# Substitutions in an antibody Fv against a MarR family regulator

The target was a MarR family DNA-binding transcriptional regulator from Paludibacter: MIQEKDLYRIKGLLSNNLCSNLKSPFNKTASLRKIRISSEQFQVLGFLRKGKPMSQKRLCELTRRDKPSVTRLLDKLEAKSLVKREADVTDKRIKNISITELGIREFEKVSHITDDLIKSAMEDIDSNQLLIFNSVLNNILNNLAVKAN

The starting Fv, numbered sequentially along its heavy (HC) and light (LC) chains: VH: DVQLQESGPSLVKPSQTLSLTCSVTGDSEFGDNYSWIRKFPGNRLEYMGYVLESGNTFYNPSLKSRISITRDTSKNQYYLDLNSVTTEDTATYYCANLLLSYWGQGTLVTVSA VL: DIVLTQSPATLSVTPGNSVSLSCRASQSVGDYLHWYQQKSHESPRLLIKYATYRMSGIPSRFSGSGSGTDFTLSINSVETEDFGMYFCQQSSSEPLTFGGGTKLEIK

The predicted pose of the binder on its target:
Amino acid sequence: MIQEKDLYRIKGLLSNNLCSNLKSPFNKTASLRKIRISSEQFQVLGFLRKGKPMSQKRLCELTRRDKPSVTRLLDKLEAKSLVKREADVTDKRIKNISITELGIREFEKVSHITDDLIKSAMEDIDSNQLLIFNSVLNNILNNLAVKAN
Amino acid sequence: DVQLQESGPSLVKPSQTLSLTCSVTGDSEFGDNYSWIRKFPGNRLEYMGYVLESGNTFYNPSLKSRISITRDTSKNQYYLDLNSVTTEDTATYYCANLLLSYWGQGTLVTVSA
Amino acid sequence: DIVLTQSPATLSVTPGNSVSLSCRASQSVGDYLHWYQQKSHESPRLLIKYATYRMSGIPSRFSGSGSGTDFTLSINSVETEDFGMYFCQQSSSEPLTFGGGTKLEIK
């Protein structure tokens, strides 16, 4: 049975509090290390990090963002030489996105910061509780994705 | 974690092609992107080039006309070809991941008549 | 090409003492400067990435500092296992380049 104060905390966490509380320490560390990519750009590089090219449509699916939003992220990443966009050899209307060597190195640099932050945030949390938390989050995200389209 | 192992001849004659294989095992966090590096007598290290999983390559301009780095993804193997070698190409050759955090044990190649 | 100049070329130290190894870049590399150790008949071992990030499994007596053109690897209380070659390497510009190395040897 969920008490009203616990429901209020859950609503706050889902709406903004968790993201804000992780993003602020990340932004402070990234500023000190002079990191020049946003968290959204880092997410895109993460999907591309294996170096296998993928379509912009696939990136939209993975990021859960619309085409104009992904296009703006890719424009900024390409201007920084962190990704390349090339026409597909079989269908010139399709753009294939690949990470560059500089993009891989920049992703690795930011990953050191996020690993330290997440390790600190997860300190003393039982691994079984983290598995349950991850399952609950995925269920919530799936419920929202069904409603969106 | 990845493990890398170089293999190939230890002796090559001048003007021939030096051909080395890098065999890779394990799971790569940052994709299948690999580099070749060599260490000359006297402890000088030279970065030779890379091949990315996308197929993009880079070759050190000092070697550009002589070097080729290729891969066979079905065997998880990566190849270095260095054409027209001279005694100045005598070195220990290493394969490594792109980020240079995992290195093979190295193989000494001597170029001698 | 970016030239990395390491000094001194050889550094003799009594175990227990602390040392600093210098790496100077011919132009700014930001913090894209990395440190490796290589012992006789071994592969290079990555110690420090991005000037200051000590890799997992590297003893805390190793630390890095600097940015731009001047970098330092510090070893607090040198142990006998620390003797060998130390190289800096930059990843700011292609081709990637290495310094000439500093040999750390027992005094």
């Amino acid at each position: 049975m969920i008490q009203e104060k616990d429901l209020y905390r859950i609503k706050g966490l889902l709406s903004n509090n968790l993201c804000s509380n992780l993003k602020s320490p990340f932004n402070k560390t990234a500023s000190l290390r002079k990191i020049r990519i946003s968290s959204e750009q880092f997410q895109v590089l993460g999907f591309l990090r294996k170096g296998k090219p993928m379509s912009q449509k696939r990136l939209c699916e993975l990021t859960r963002r619309d085409k104009p939003s992904v296009t703006r992220l890719l424009d900024k990443l390409e201007a920084k030489s962190l990704v390349k966009r090339e026409a597909d050899v079989t269908d010139k209307r399709i753009k294939n996105i690949s990470i560059t060597e500089l993009g891989i190195r920049e992703f690795e640099k930011v990953s050191h910061i996020t690993d330290d932050l997440i390790k600190s945030a997860m300190e003393d949390i039982d691994s079984n509780q983290l598995l349950i938390f991850n399952s609950v989050l995925n269920n919530i995200l799936n419920n929202l994705a069904v409603k969106a389209n | 974690d990845v493990q890398l192992q170089e293999s190939g001849p230890s002796l090559v004659k001048p003007s021939q092609t030096l051909s080395l294989t890098c065999s890779v095992t394990g799971d790569s966090e940052f994709g299948d992107n690999y580099s070749w590096i060599r260490k000359f007598p006297g402890n000088r290290l030279e970065y030779m080039g890379y091949v990315l999983e996308s197929g993009n390559t880079f070759y050190n301009p000092s070697l550009k006309s002589r070097i080729s780095i290729t891969r066979d993804t079905s065997k998880n193997q990566y190849y270095l070809d260095l054409n027209s070698v001279t005694t100045e190409d005598t070195a220990t050759y290493y394969c490594a991941n792109l980020l240079l955090s995992y290195w093979g044990q190295g193989t000494l190649v001597t170029v001698s008549a | 090409d970016i030239v990395l100049t390491q000094s001194p070329a050889t550094l003799s130290v009594t175990p227990g003492n602390s040392v600093s190894l210098s790496c100077r870049a011919s132009q700014s590399v930001g913090d894209y400067l990395h440190w490796y150790q290589q012992k006789s008949h071994e592969s290079p071992r990555l110690l420090i990435k991005y000037a200051t990030y000590r890799m997992s499994g590297i003893p805390s007596r190793f630390s890095g500092s600097g940015s731009g053109t001047d970098f330092t690897l510090s070893i607090n209380s040198v142990e006998t296992e620390d003797f060998g070659m130390y190289f800096c390497q930059q990843s700011s510009s292609e081709p990637l380049t290495f310094g000439g190395g500093t040999k750390l040897e027992i005094k």

All structures and effects on binding here came from prediction, not from measurement.

1. HC Glu53 to Tyr, LC Thr52 to Asp and LC Tyr53 to Phe together gave a predicted gain over the start. At LC 52, a hydrogen bond to target Arg33 became a salt bridge. LC Phe53 kept the packing on target Arg33 and His112 and extended it to Ile113 and Asp116, while HC Tyr53 lay against target Gly51 and Lys52, as the glutamate had. No substitution could be credited alone, and all were carried forward.

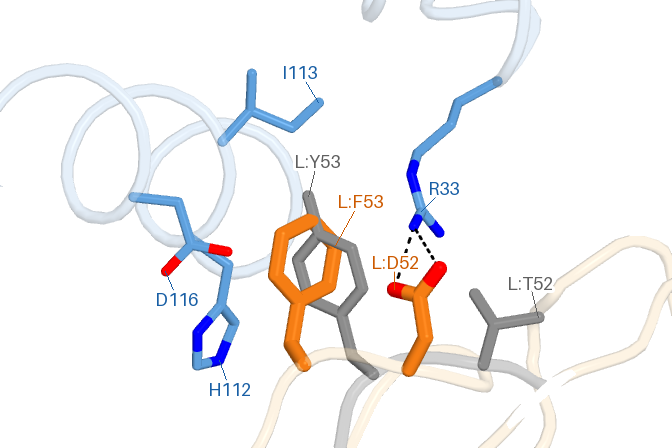
LC Tyr53 to Phe and LC Thr52 to Asp near target Arg33, His112, Ile113 and Asp116, with old side chains gray, new ones orange and target residues blue. Dashes in these pictures mark polar contacts in a single prediction; the discussion ignores those that don't recur across predictions.

2. With HC Phe30 to Asn and HC Leu98 to Phe, the modelled interaction got weaker. The small, polar asparagine gave up the ring's packing on target Phe107 and Glu108. HC Phe98 still covered target Glu101 and Ile104, but its backbone hydrogen bond to Arg105 gave way to packing, and HC Leu99 lost that arginine, possibly through crowding.

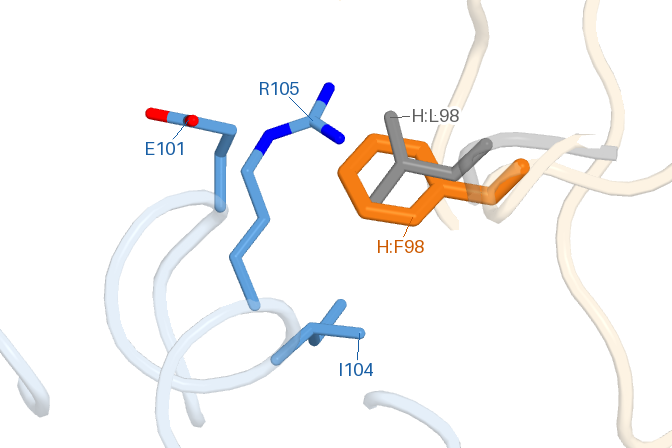
HC Leu98 to Phe beside target Glu101, Ile104 and Arg105.

3. HC Tyr53 to Arg, LC Tyr50 to Arg and LC Phe53 to Tyr brought a large predicted loss. The variant could not be placed reliably, so its contacts were unknown. LC Tyr50 had hydrogen-bonded to target Arg33, Arg105 and Glu108 and rested on Lys109 and His112, and an arginine may have been unwelcome among so many basic residues.

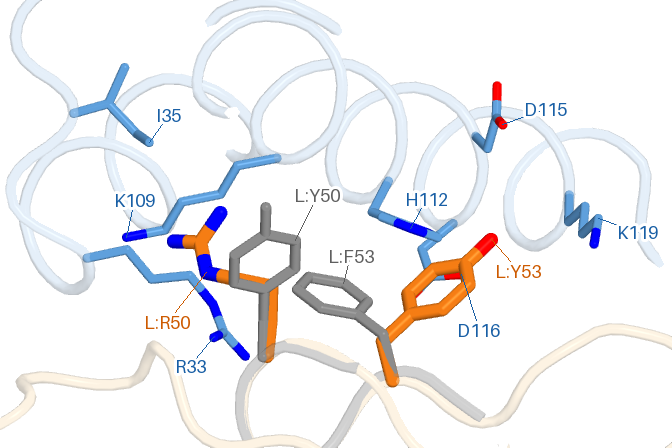
LC Tyr50 to Arg and LC Phe53 to Tyr, laid onto the earlier pose near target Arg33, Lys109, His112 and Asp116.

4. After HC Tyr53 to Arg, LC Tyr32 to Thr and LC Phe53 to Leu, the modelled interface deteriorated sharply. HC Arg53 found a hydrogen bond to the backbone of target Lys50, though it brought positive charge to a lysine-bearing loop. LC Thr32, apparently too short, lost both target Glu106 and Lys109, and LC Leu53 no longer reached Ile113 or Asp116.

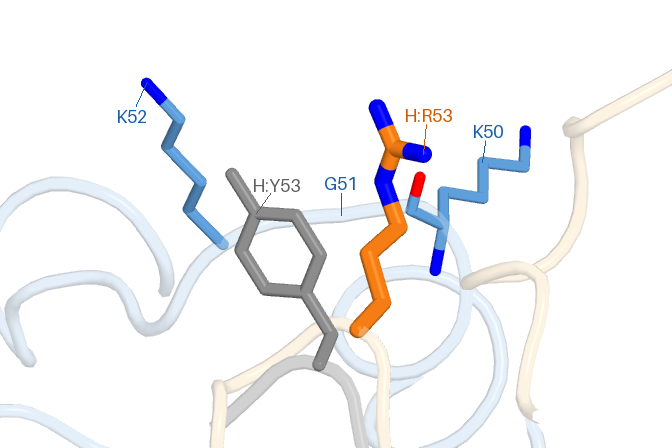
HC Tyr53 to Arg beside target Lys50, Gly51 and Lys52.

5. HC Asp32 to Gly and LC Tyr50 to Phe left predicted binding about level, so the first variant remained the best design so far. The glycine gained a backbone hydrogen bond with target Lys50. Without the hydroxyl, LC Phe50 lost hydrogen bonds to target Glu108 and the Arg105 backbone but kept its packing. Either the ring mattered most or the changes offset each other.

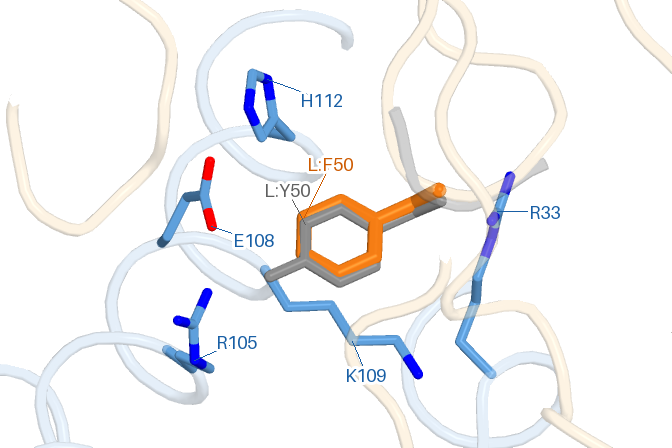
LC Tyr50 to Phe among target Arg33, Arg105, Glu108, Lys109 and His112.

6. The modelled interaction got stronger with HC Asn33 to His, LC Gly30 to Asp and LC Glu94 to Gln. Where the asparagine had only grazed target Ile104, the histidine packed on it and hydrogen-bonded to the Arg49 backbone. LC Asp30 added a salt bridge with target Lys34, and LC Gln94 replaced a like-charge pairing with target Glu101 by a hydrogen bond. Each plausibly helped, even as HC Phe30 moved from target Phe107 and Glu108 to Lys50. This became the best design so far.

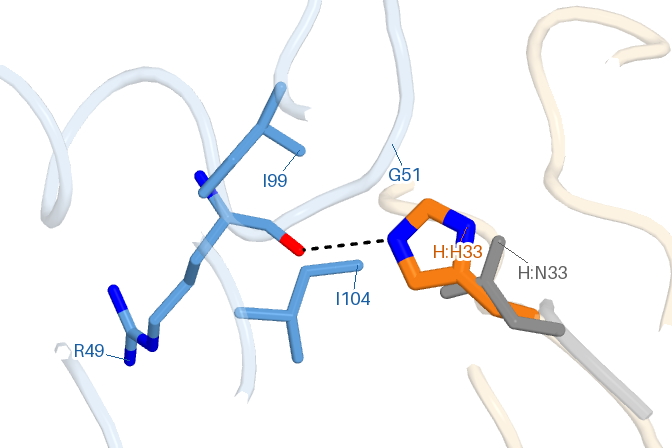
HC Asn33 to His near target Arg49, Gly51, Ile99 and Ile104.

7. HC Phe30 to Asp, HC Leu99 to Ile and LC Tyr32 to Asp made little predicted difference. HC Asp30 lost the packing on target Lys50, and HC Ile99 kept target Glu108 but not Ile104. LC Asp32 traded a hydrogen bond to target Glu106 and packing on Lys109 for a salt bridge with that lysine, which may have compensated.

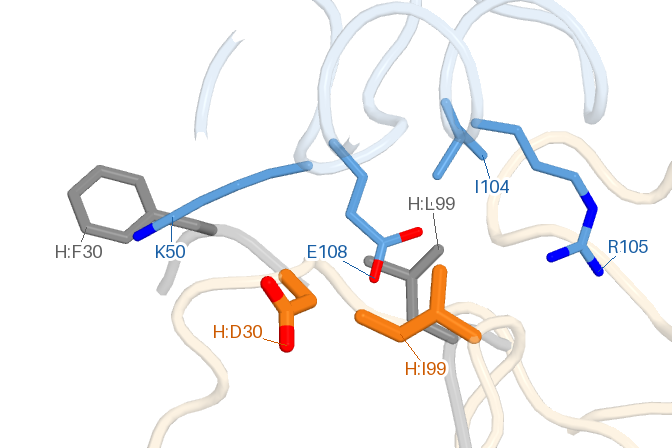
HC Leu99 to Ile and HC Phe30 to Asp near target Lys50, Ile104, Arg105 and Glu108.

8. With HC Phe30 to Val, HC Tyr50 to His and LC Ser91 to Glu, the modelled interface held steady. The valine only brushed the target, and the histidine packed on target Glu101 as the tyrosine had. LC Glu91 exchanged a backbone hydrogen bond to target Arg105 for a salt bridge, perhaps offset by HC Leu98 and HC Leu99 losing some packing.

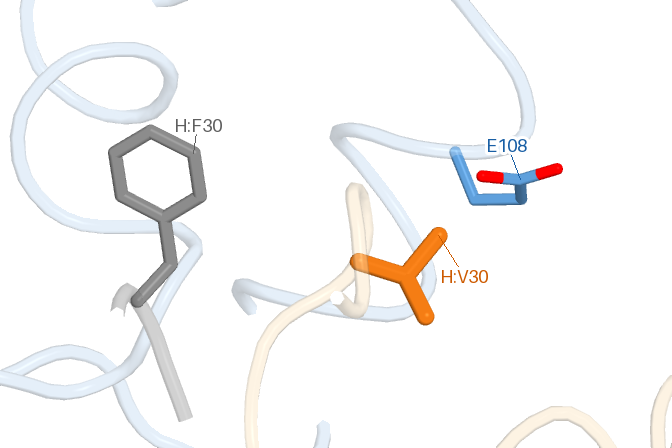
HC Phe30 to Val near target Glu108, with the old binder laid onto the new pose.

9. HC Phe30 to Asp, HC His33 to Gln and HC Asn56 to Ser produced no clear predicted change. HC Asp30 again made little contact, and HC 56 stayed at the fringe of target Lys84. The glutamine kept target Ile104 but lost the hydrogen bond to Arg49, whose renewed bond with the HC Glu29 backbone may have substituted.

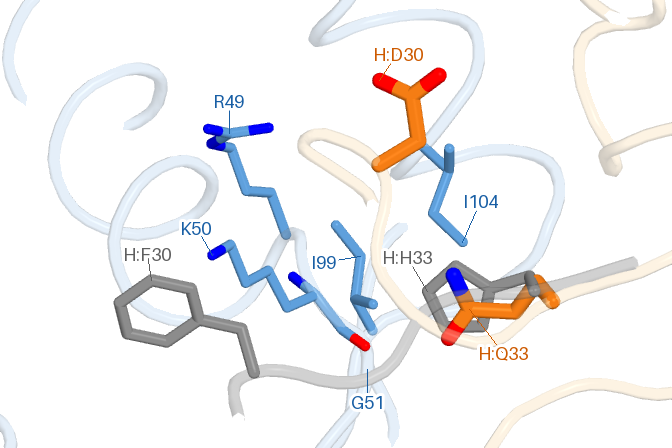
HC His33 to Gln and HC Phe30 to Asp near target Arg49, Lys50 and Ile104.

10. HC Phe30 to Asp and LC Tyr32 to Asp left the modelled interaction about as strong as before. The packing on target Lys50 again disappeared and the salt bridge with target Lys109 again formed. Comparison with variant 7 suggested that leucine or isoleucine at HC 99 mattered little in this setting.

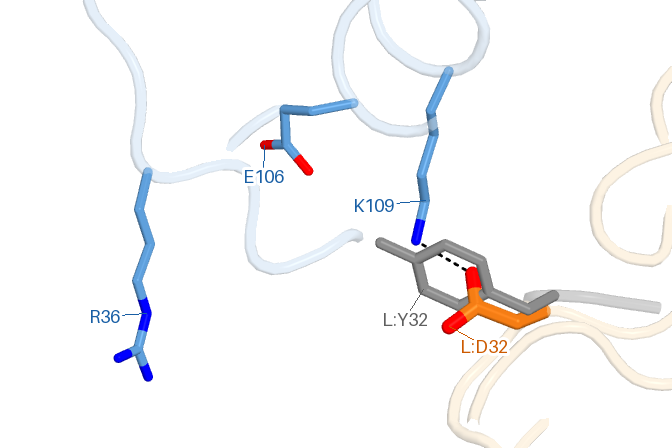
LC Tyr32 to Asp near target Arg36, Glu106 and Lys109.

11. A predicted loss followed HC Tyr50 to Arg and LC Leu96 to Ile. The arginine kept the packing on target Glu101 and added a salt bridge, while LC 96 remained in marginal contact with target Arg105. HC Leu52 did lose target Thr100, but the contacts did not clearly explain the outcome.

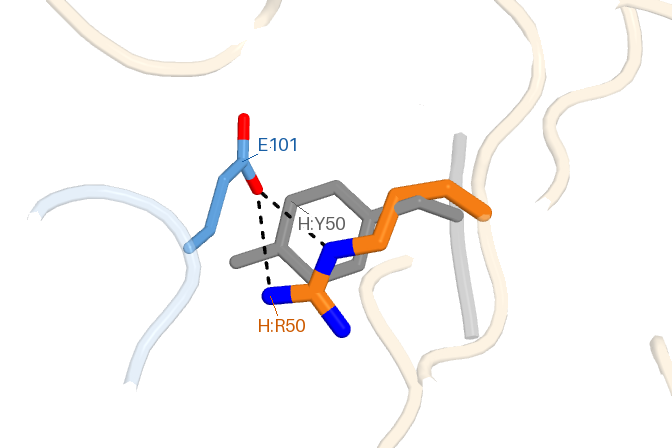
HC Tyr50 to Arg beside target Glu101.

12. HC Leu98 to Asn and LC Gln94 to Lys made the modelled interaction much weaker, and no dependable pose emerged. The leucine had covered target Glu101 and Ile104, a job for which asparagine was probably too polar. The lysine might have paired with target Glu101, the glutamine's former partner, but might also have been repelled by nearby Arg105.

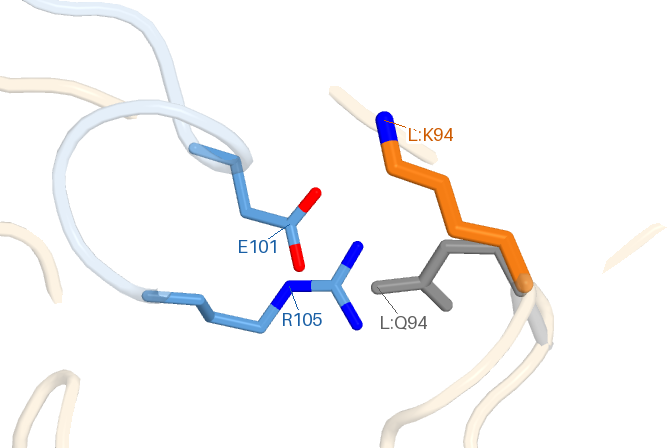
LC Gln94 to Lys, laid onto the earlier pose near target Glu101 and Arg105.

13. LC Lys49 to Asn, LC Tyr50 to Asp and LC Met55 to Tyr caused a large predicted loss. The binder shifted, and the salt bridge from LC 49 to target Glu108 disappeared. LC Asp50 paired with target Lys109 but sat close to the like-charged Glu106 and lost the tyrosine's hydrogen bonds and most of its packing. LC Tyr55 kept the contact with target His112, so the other substitutions were likelier causes.

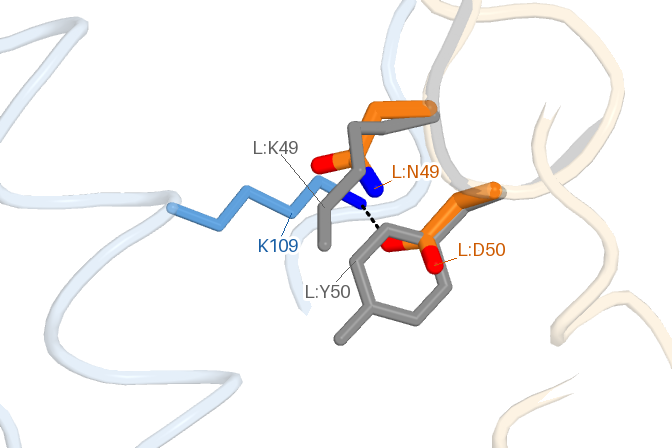
LC Tyr50 to Asp and LC Lys49 to Asn near target Lys109, with the old binder laid onto the new pose.

14. With HC Tyr53 to Ala and LC Asp52 to Thr, the modelled interface improved. The alanine kept target Gly51 but let go of Lys52, and the restored threonine hydrogen-bonded to target Arg33 in place of the salt bridge. These lighter contacts did not explain the gain, although a small residue may have fitted the target loop more easily. This became the best design so far.

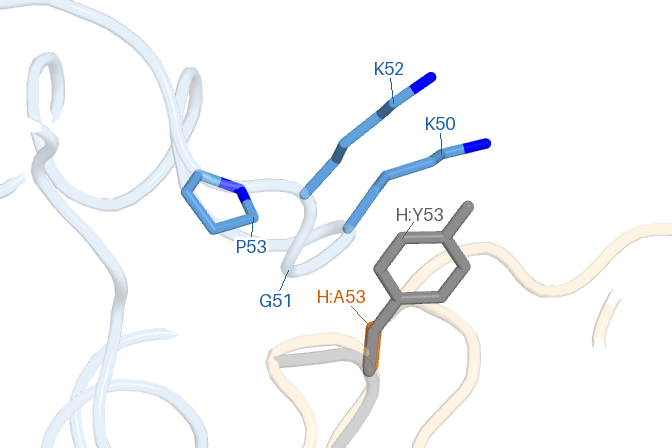
HC Tyr53 to Ala beside target Lys50, Gly51, Lys52 and Pro53.

15. HC Gly31 to Phe, LC Phe53 to His and LC Leu96 to Ile weakened the modelled interaction. HC Phe31 gained packing on target Ile104, and LC His53 hydrogen-bonded to target His112 but lost Arg33, Ile113 and Asp116. LC Ile96 also loosened the contact with target Arg105. The lost packing may have outweighed the additions.

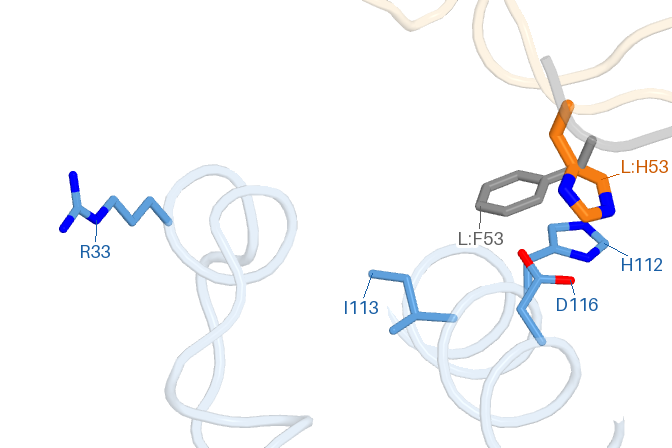
LC Phe53 to His near target Arg33, His112, Ile113 and Asp116.

16. HC Glu29 to Pro, LC Tyr32 to Trp and LC Phe53 to Tyr were roughly neutral for predicted binding. The proline traded a backbone hydrogen bond to target Arg49 for packing on Lys50. The tryptophan lost the bond to target Glu106 but lay against Arg105 and Lys109. LC Tyr53 matched the phenylalanine's contacts, suggesting that either ring would serve.

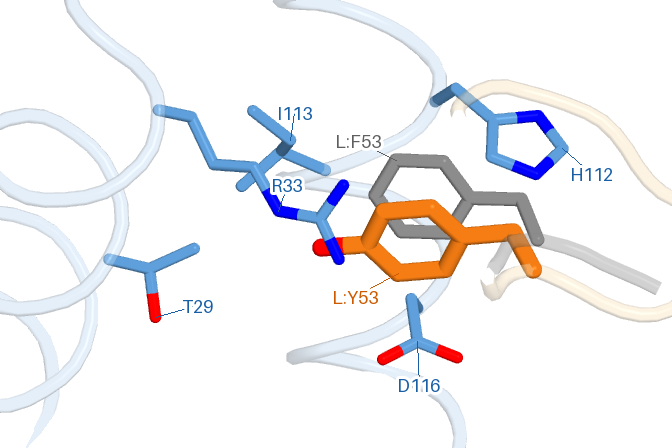
LC Phe53 to Tyr near target Thr29, Arg33, His112, Ile113 and Asp116.

Variant 14 was the best overall, a large predicted gain over the start. It carried HC Asn33 to His, HC Glu53 to Ala, LC Gly30 to Asp, LC Tyr53 to Phe and LC Glu94 to Gln.

Its sequence was: VH: DVQLQESGPSLVKPSQTLSLTCSVTGDSEFGDHYSWIRKFPGNRLEYMGYVLASGNTFYNPSLKSRISITRDTSKNQYYLDLNSVTTEDTATYYCANLLLSYWGQGTLVTVSA VL: DIVLTQSPATLSVTPGNSVSLSCRASQSVDDYLHWYQQKSHESPRLLIKYATFRMSGIPSRFSGSGSGTDFTLSINSVETEDFGMYFCQQSSSQPLTFGGGTKLEIK

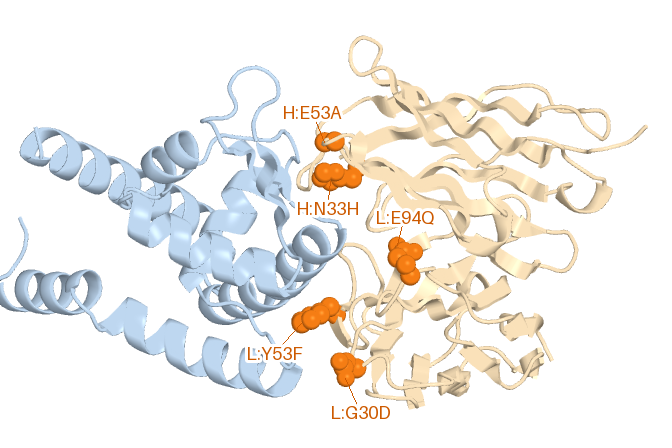
The final complex, with the target pale blue, the binder pale orange and side chains that differ from the start as orange spheres.

The predictions favored a binder that covered the target helix from Glu101 to Asp116, although every variant combined substitutions, so preferences at single positions remained inferences. HC Leu98 and HC Leu99 supplied aliphatic packing around target Ile104, with Tyr or Phe at LC 50 and LC 53 around His112. LC Lys49 paired with target Glu108, and Tyr, Trp or Asp at LC 32 engaged Lys109. Target Glu101 was best met by neutral partners, such as LC Gln94 and HC Tyr50.

At the edges, the predictions favored acidic HC Asp27, LC Asp30 and LC Asp31 opposite target Lys50, Lys34 and Arg33, respectively, with HC His33 by Arg49 and a small HC Ala53 by Gly51. They argued against charge at LC 50, arginine at HC 50 or HC 53, Asn or Phe at HC 98, and any side chain at LC 32 or LC 53 that gave up the contacts described. An extra salt bridge was, by itself, no guarantee of a predicted gain.